# Mutations in a minibinder against a Janibacter PRC-barrel domain-containing protein

Target sequence: MKGKQMVVPDEGTSRALCRYLGRRVHSTDGRTLGVVADVLADARSGAVQWLVVRVAGMRPRYRTVPVNVSIEVRGRLVVPTSRHMLLAGPPVELGVALTSPDELRLRAHWTTH

Starting binder: MSKNAKYVSYGDRLILYLLLKRGLITEEQYNNVPDDILDEMLDFLERLSETDDDEEYFKGLRRVFRKLKKKTGIEVSDEEIRKILDEIAEERRQ

The predicted pose of the binder on its target:
Amino acid sequence: MKGKQMVVPDEGTSRALCRYLGRRVHSTDGRTLGVVADVLADARSGAVQWLVVRVAGMRPRYRTVPVNVSIEVRGRLVVPTSRHMLLAGPPVELGVALTSPDELRLRAHWTTH
Amino acid sequence: MSKNAKYVSYGDRLILYLLLKRGLITEEQYNNVPDDILDEMLDFLERLSETDDDEEYFKGLRRVFRKLKKKTGIEVSDEEIRKILDEIAEERRQ
Repeated sequence: MKGKQMVVPDEGTSRALCRYLGRRVHSTDGRTLGVVADVLADARSGAVQWLVVRVAGMRPRYRTVPVNVSIEVRGRLVVPTSRHMLLAGPPVELGVALTSPDELRLRAHWTTH
Repeated sequence: MSKNAKYVSYGDRLILYLLLKRGLITEEQYNNVPDDILDEMLDFLERLSETDDDEEYFKGLRRVFRKLKKKTGIEVSDEEIRKILDEIAEERRQ
């Protein structure tokens, strides 16, 4: 289990945090999936590539969504997945950096649907 | 610190980062704010997505900062609260 990593964002990353953090996430079928609780940025380039969603429910579960599949519709973030499919993906922990093996698992999930 | 990291997390610390950037808190304070305050900050940001009432936003963030002051001693003026809200709103409008 990896420890939490606290990183102070640069200007470009802080803009992405302003844009996404706290935003409600909906499926294309209209169901609320949760809220963006973190962003994940490429360690070399600083480009934000994943949103970490706190999935709606009784207990905290965190899953990732690629930024490039999210769109804004009438002030909502919409992603092409269902609650079931999102929860079937690899779990992540809030505040934890991801490795290359983690990325491979995430991409495999999102390429299968 | 792991050299294996492909993606780094910035956490749920947006409002704290904006305070840090404006010189209103130290890096030690940034890293050590109690989790219940961080939860309230995230809940506040979620509510920003639901309404378009600027006065409600100001009062909501002011209430979060009153709790922050009680727990940490950090004080944020009404003017700084408005600057933080303007920055978040600007980025959300794209």

All structures and outcomes here come from predictions of the interface, and none has been checked by experiment.

## Y10G/L45F

Binder Y10 lies against target V7, V8, P9, T13 and L17, while binder L45 touches target L21. How does Y10G/L45F compare with the start?

The calculation favors it, and it becomes the working design. G10 gives up the ring's contacts but forms a backbone hydrogen bond with target V39, and F45 still meets target L21. Either the new bond or the larger side chain at 45 could be responsible.

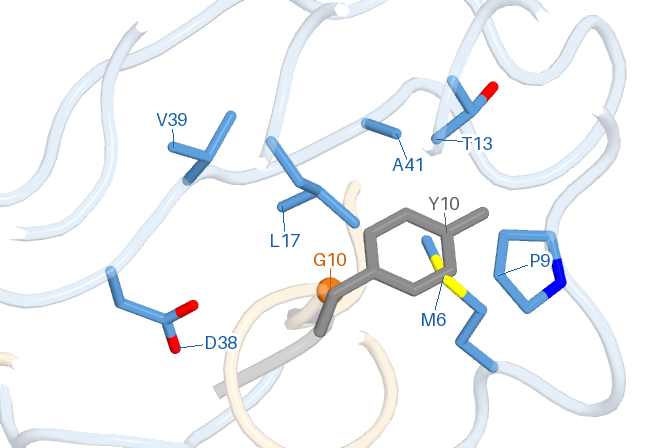
Y10G, with the old side chain in gray, the new residue in orange, and target residues including P9, L17 and V39 in blue. These views use one predicted model apiece and draw its polar contacts as dashes; the text counts only contacts that most of the models share.

## K21R/L42A

Binder K21 forms a salt bridge with target E11, and binder L42 rests on target D38 and L94. What follows from K21R/L42A?

A predicted loss follows. R21 only grazes the target and A42 has no stable contact, so the missing salt bridge, the missing packing or both may be the cause.

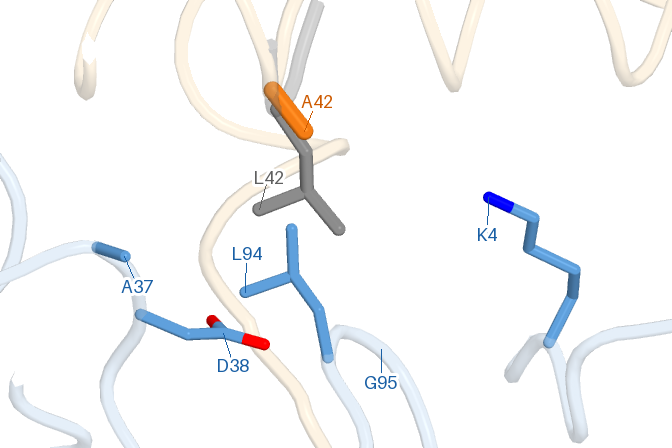
L42A beside target D38, L94 and G95.

## L14F/K21M

In the binder's first helix, L14 contacts target L17, C18 and L21, and K21 pairs with target E11. How does L14F/K21M fare?

It is strongly disfavored by the calculation. F14 keeps the same neighbors, while M21 loses hold of the target. Removing the charge pair may hurt, as may crowding by the ring.

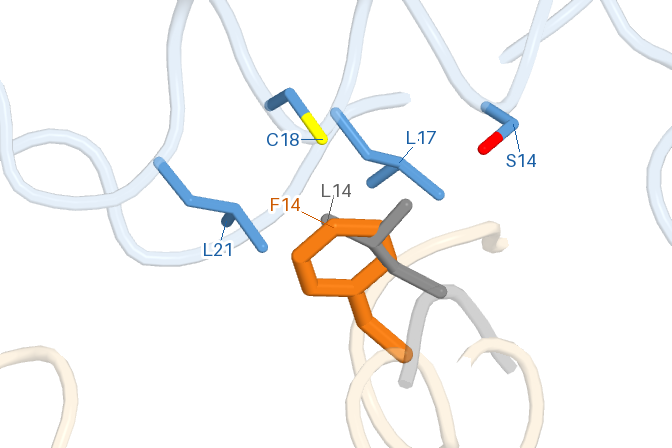
L14F with target L17, C18 and L21.

## V8L/F45L

Binder V8, on a strand, bonds to the backbone of target A41 and touches target Q5 and A43. Binder F45 meets target L21. What if both become leucine?

The predicted loss is large. Both leucines keep those partners except Q5, so the contacts explain little. Valine's branched shape may suit the strand better, and the ring at 45 may also be missed.

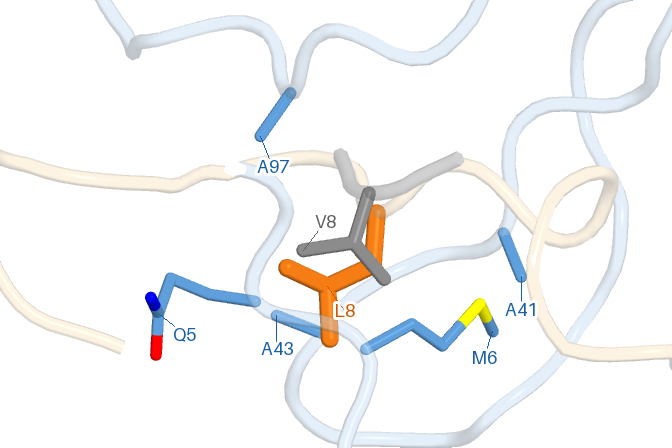
V8L near target Q5, A41 and A43.

## K3A/K6Q

Binder K3 has no lasting target contact. Binder K6 makes backbone hydrogen bonds with target A43 and L98 and a salt bridge with target E103. What does K3A/K6Q do?

The prediction is about level, and the working design stays. Q6 keeps the backbone bonds and hydrogen-bonds to target S100 and E103, which may make up for the salt bridge.

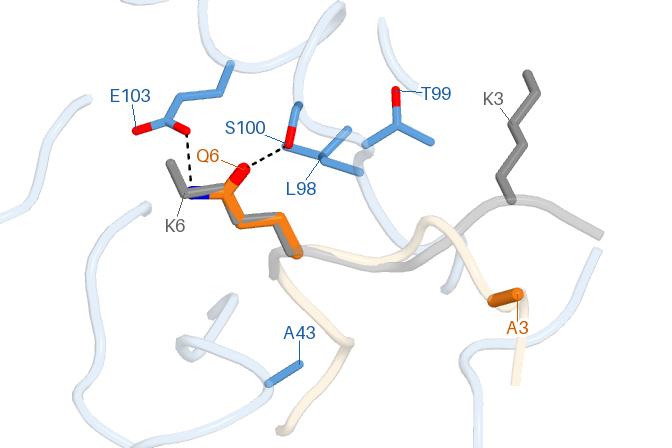
K3A/K6Q with target A43, L98, S100 and E103.

## F45Y

Binder F45 sits in the third helix against target L21. What happens when F45Y adds a hydroxyl?

This mutation alone brings a large predicted loss. Y45 still touches target L21, but binder L14 no longer does, and contacts shift around the binder's strand. The hydroxyl may be hard to accommodate in a nonpolar spot.

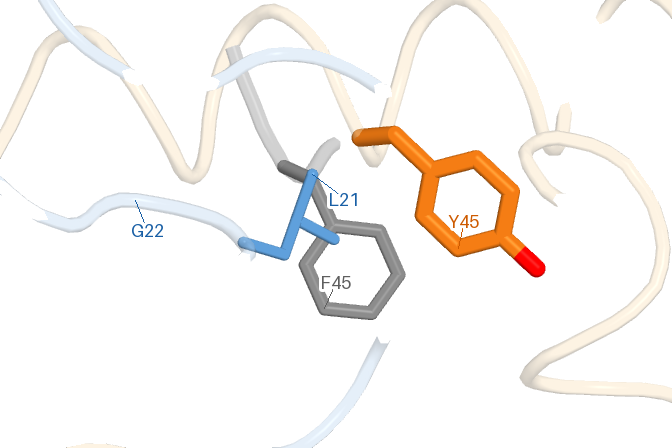
F45Y beside target L21 and G22.

## N31Y/R92W

Binder N31 just brushes target V7, and binder R92 hydrogen-bonds to the backbone of target C18 and L21. How is N31Y/R92W judged?

The calculation disfavors it. Y31 reaches target K4 and V8, while W92 keeps the hydrogen bonds and adds packing against target L21 and G22. These added contacts leave the loss unexplained.

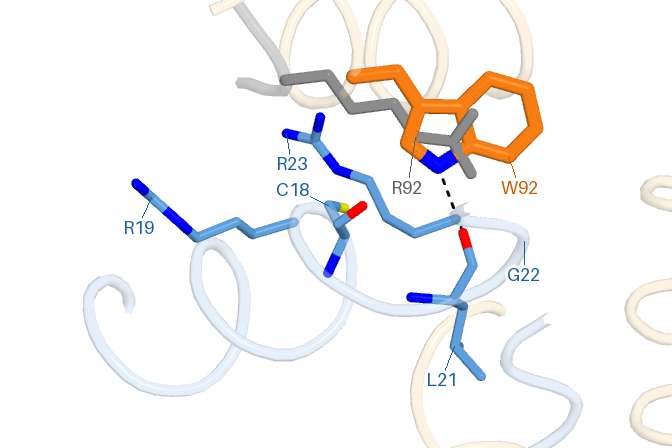
R92W with target C18, L21, G22 and R23.

## K3L

Binder K3 lies in a loop without a regular partner on the target. Does leucine make a difference?

The calculation sees essentially none, and the mutation is not kept. L3 also makes no persistent contact, suggesting that this position contributes little.

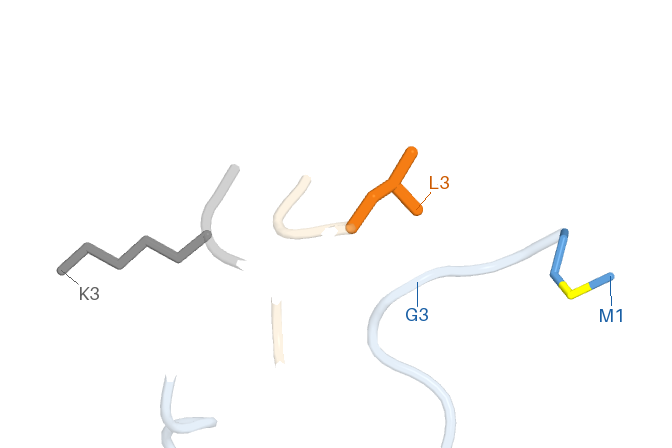
K3L near target M1 and G3, with the old binder laid onto the new pose.

## G10F

Binder G10 meets target V39 through a backbone hydrogen bond. What comes of placing phenylalanine here?

The result is a predicted gain, and G10F joins the working design. F10 keeps the bond and nestles against target V7, T13, L17 and A41. It probably fills a largely nonpolar patch while allowing a backbone pairing that the original tyrosine lacks.

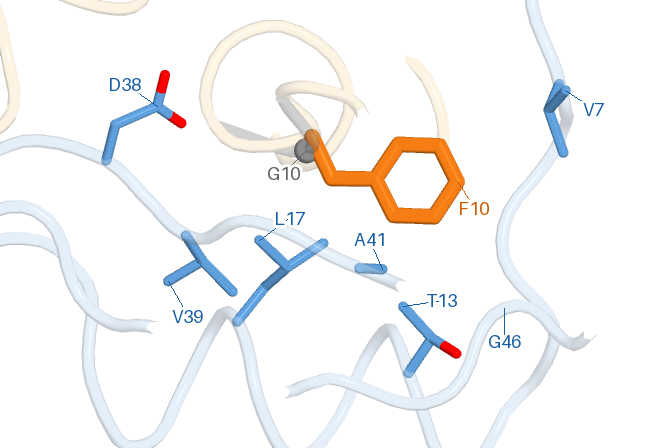
G10F among target V7, T13, L17, V39 and A41.

## F45S

Binder F45 continues to lean on target L21. How does serine compare?

It is disfavored by the calculation. S45 still touches that leucine, but a small polar side chain likely covers it less well. Together with F45Y, this suggests a preference for a fully nonpolar side chain.

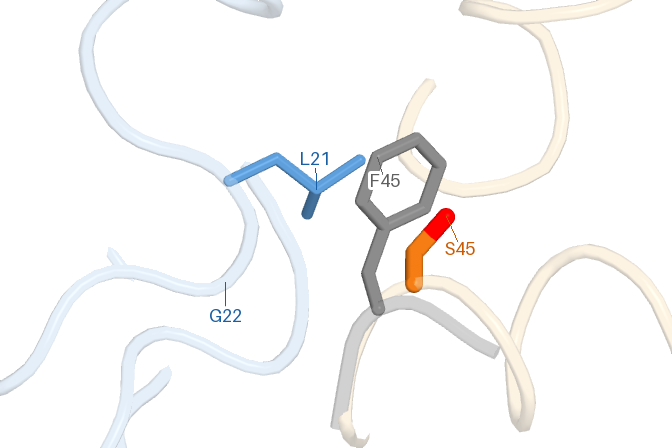
F45S next to target L21 and G22.

## Y7T/V8Y

Binder Y7 contacts target A41, D42, Q49 and W50 and hydrogen-bonds with target L98, E103 and R107. Binder V8 pairs with the backbone of target A41 and touches target A43. What is the effect of Y7T/V8Y?

The variant shows a predicted loss. T7 retains only target A41, and Y8 loses the backbone bond and scarcely reaches the surface. Both mutations plausibly loosen the strand's attachment.

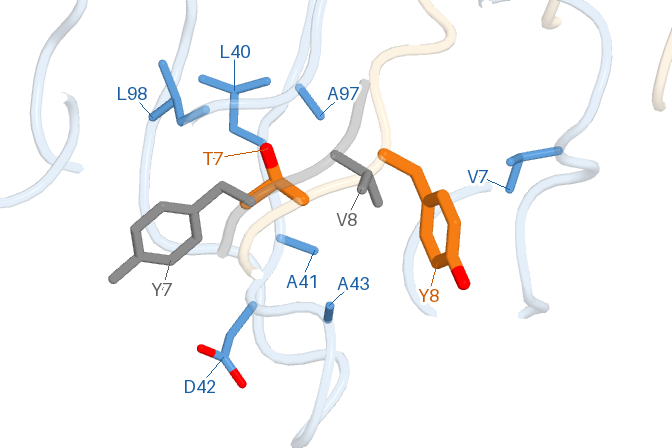
Y7T/V8Y with target A41, D42, A43 and L98.

## R13I/R92N

Binder R13 touches target M6. Binder R92 bonds to the backbone of target C18 and L21 and lies along target R23. Where does R13I/R92N lead?

It leads to a predicted loss. I13 touches target P9 instead, and N92 keeps only the bond to target C18. Asparagine may be too short, though the mutation at 13 could also contribute.

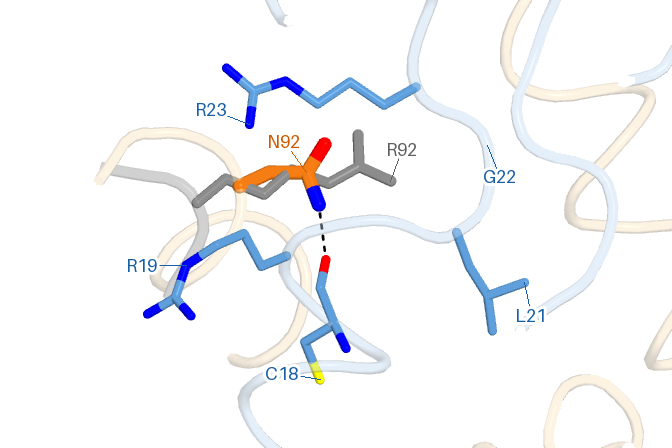
R92N near target C18, L21 and R23.

## N4Q/E91I

Binder N4 skims target T99, and binder E91 rests against target R15 and C18. How does N4Q/E91I perform?

It comes out about even in the calculation, leaving the working design unchanged. Each new residue keeps its predecessor's contacts, which suggests that position 91 does not need a charge.

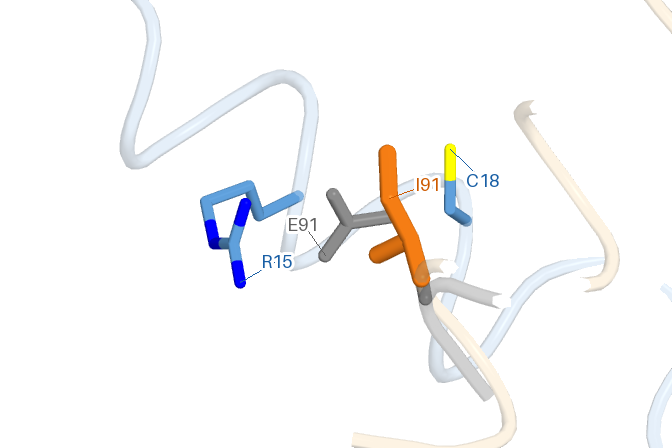
E91I beside target R15 and C18.

## V8A

Binder V8 has its backbone bond to target A41 and its contact with target A43. What does trimming it to alanine do?

The calculation disfavors the change. A8 keeps the bond but loses target A43, and binder F10 loses target L17 and V39. Valine therefore seems to help position the neighboring loop.

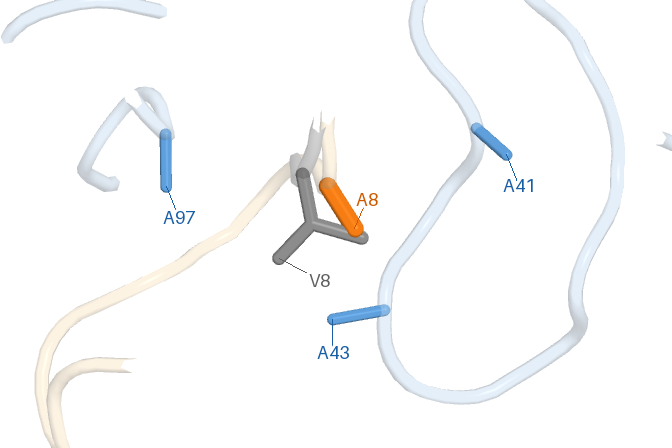
V8A with target A41, A43 and A97.

## K6N/Q94F

Binder K6 bonds to the backbone of target A43 and L98 and pairs with target E103, while binder Q94 hardly reaches target R19. What results from K6N/Q94F?

A loss is predicted. N6 retains only the bond to target A43, and F94 finds no stable partner. Since glutamine is tolerated at 6, asparagine may lack the necessary length, although its effect is not isolated.

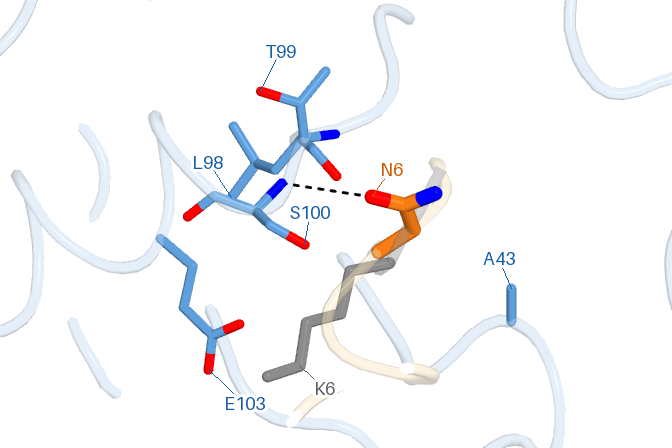
K6N near target A43, L98 and E103.

## I88F/E91D

Binder I88 touches target C18, and binder E91 touches target R15 and C18. How does I88F/E91D turn out?

This pair is disfavored by the calculation. Both residues still meet target C18, but D91 loses target R15, and binder R92 sits near the like-charged target R23, despite gaining a backbone bond to it. Shorter reach at 91 or extra bulk at 88 may be to blame.

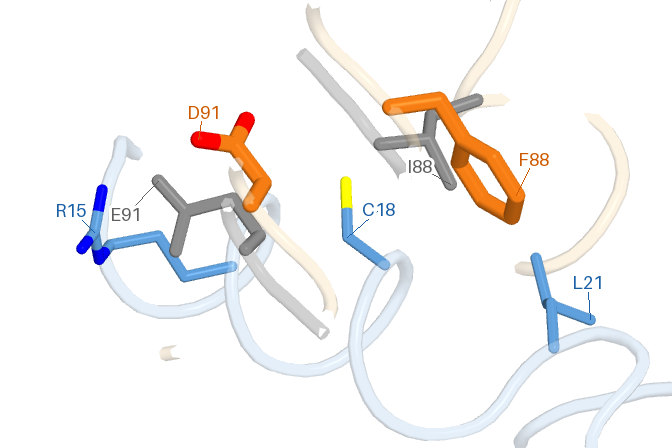
I88F/E91D with target R15, C18 and L21.

## L42F/E91Q

Binder L42 now contacts target D38, and binder E91 lies against target R15 and C18. What does L42F/E91Q bring?

It brings a predicted gain and becomes the working design. F42 spans target D38, L94 and G95, while Q91 keeps the same neighbors. The ring's wider reach is a plausible cause, but the two mutations are not tested separately.

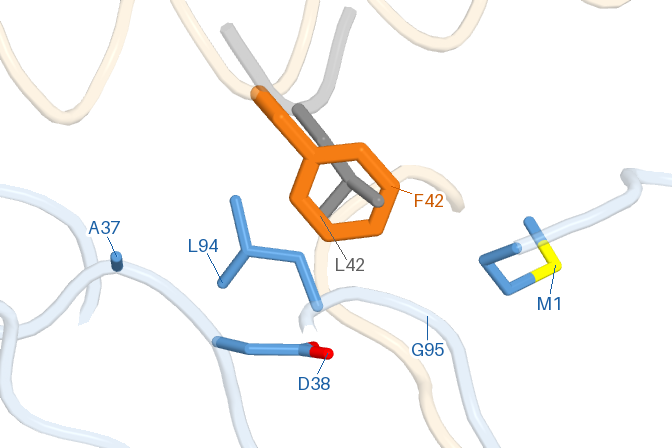
L42F beside target D38, L94 and G95.

## Y10F/L42F/L45F/E91Q

The best design overall carries these four mutations. The calculation strongly favors it over the start and models its interface with confidence.

Final binder: MSKNAKYVSFGDRLILYLLLKRGLITEEQYNNVPDDILDEMFDFFERLSETDDDEEYFKGLRRVFRKLKKKTGIEVSDEEIRKILDEIAEQRRQ

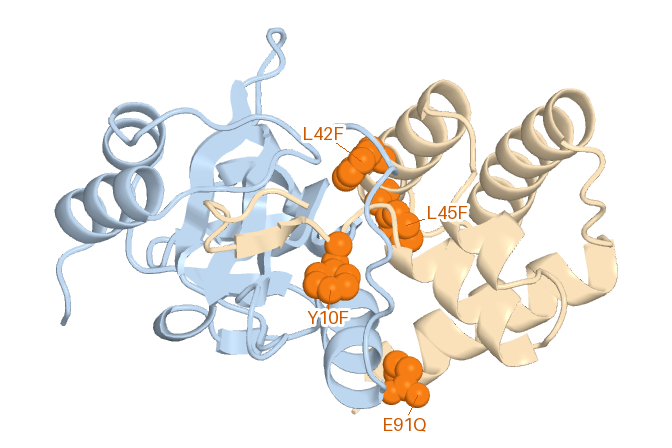
The whole final complex, with the target in pale blue, the binder in pale orange and side chains that differ from the start as orange spheres.

## What the target wants from a binder

The predictions favor a binder whose residues 6 to 10 form backbone bonds with target V39, A41, A43 and L98. That segment does best with a long polar side chain at 6, tyrosine at 7, valine at 8 and phenylalanine at 10.

On the binder's helices, they favor phenylalanine at 45 against target L21. Evidence from paired mutations also supports binder F42 against target L94, binder L14 against target L17 and C18, binder K21 opposite target E11, and binder R92 reaching the target backbone. Binder position 91 accepts glutamate, glutamine or isoleucine, and positions 3 and 4 appear tolerant.

The predictions argue against hydroxyl-bearing residues at binder position 45 and alanine at 8. Less certainly, they disfavor extra bulk at 8, 14 or 88 and shorter side chains at 6, 7, 42 or 92.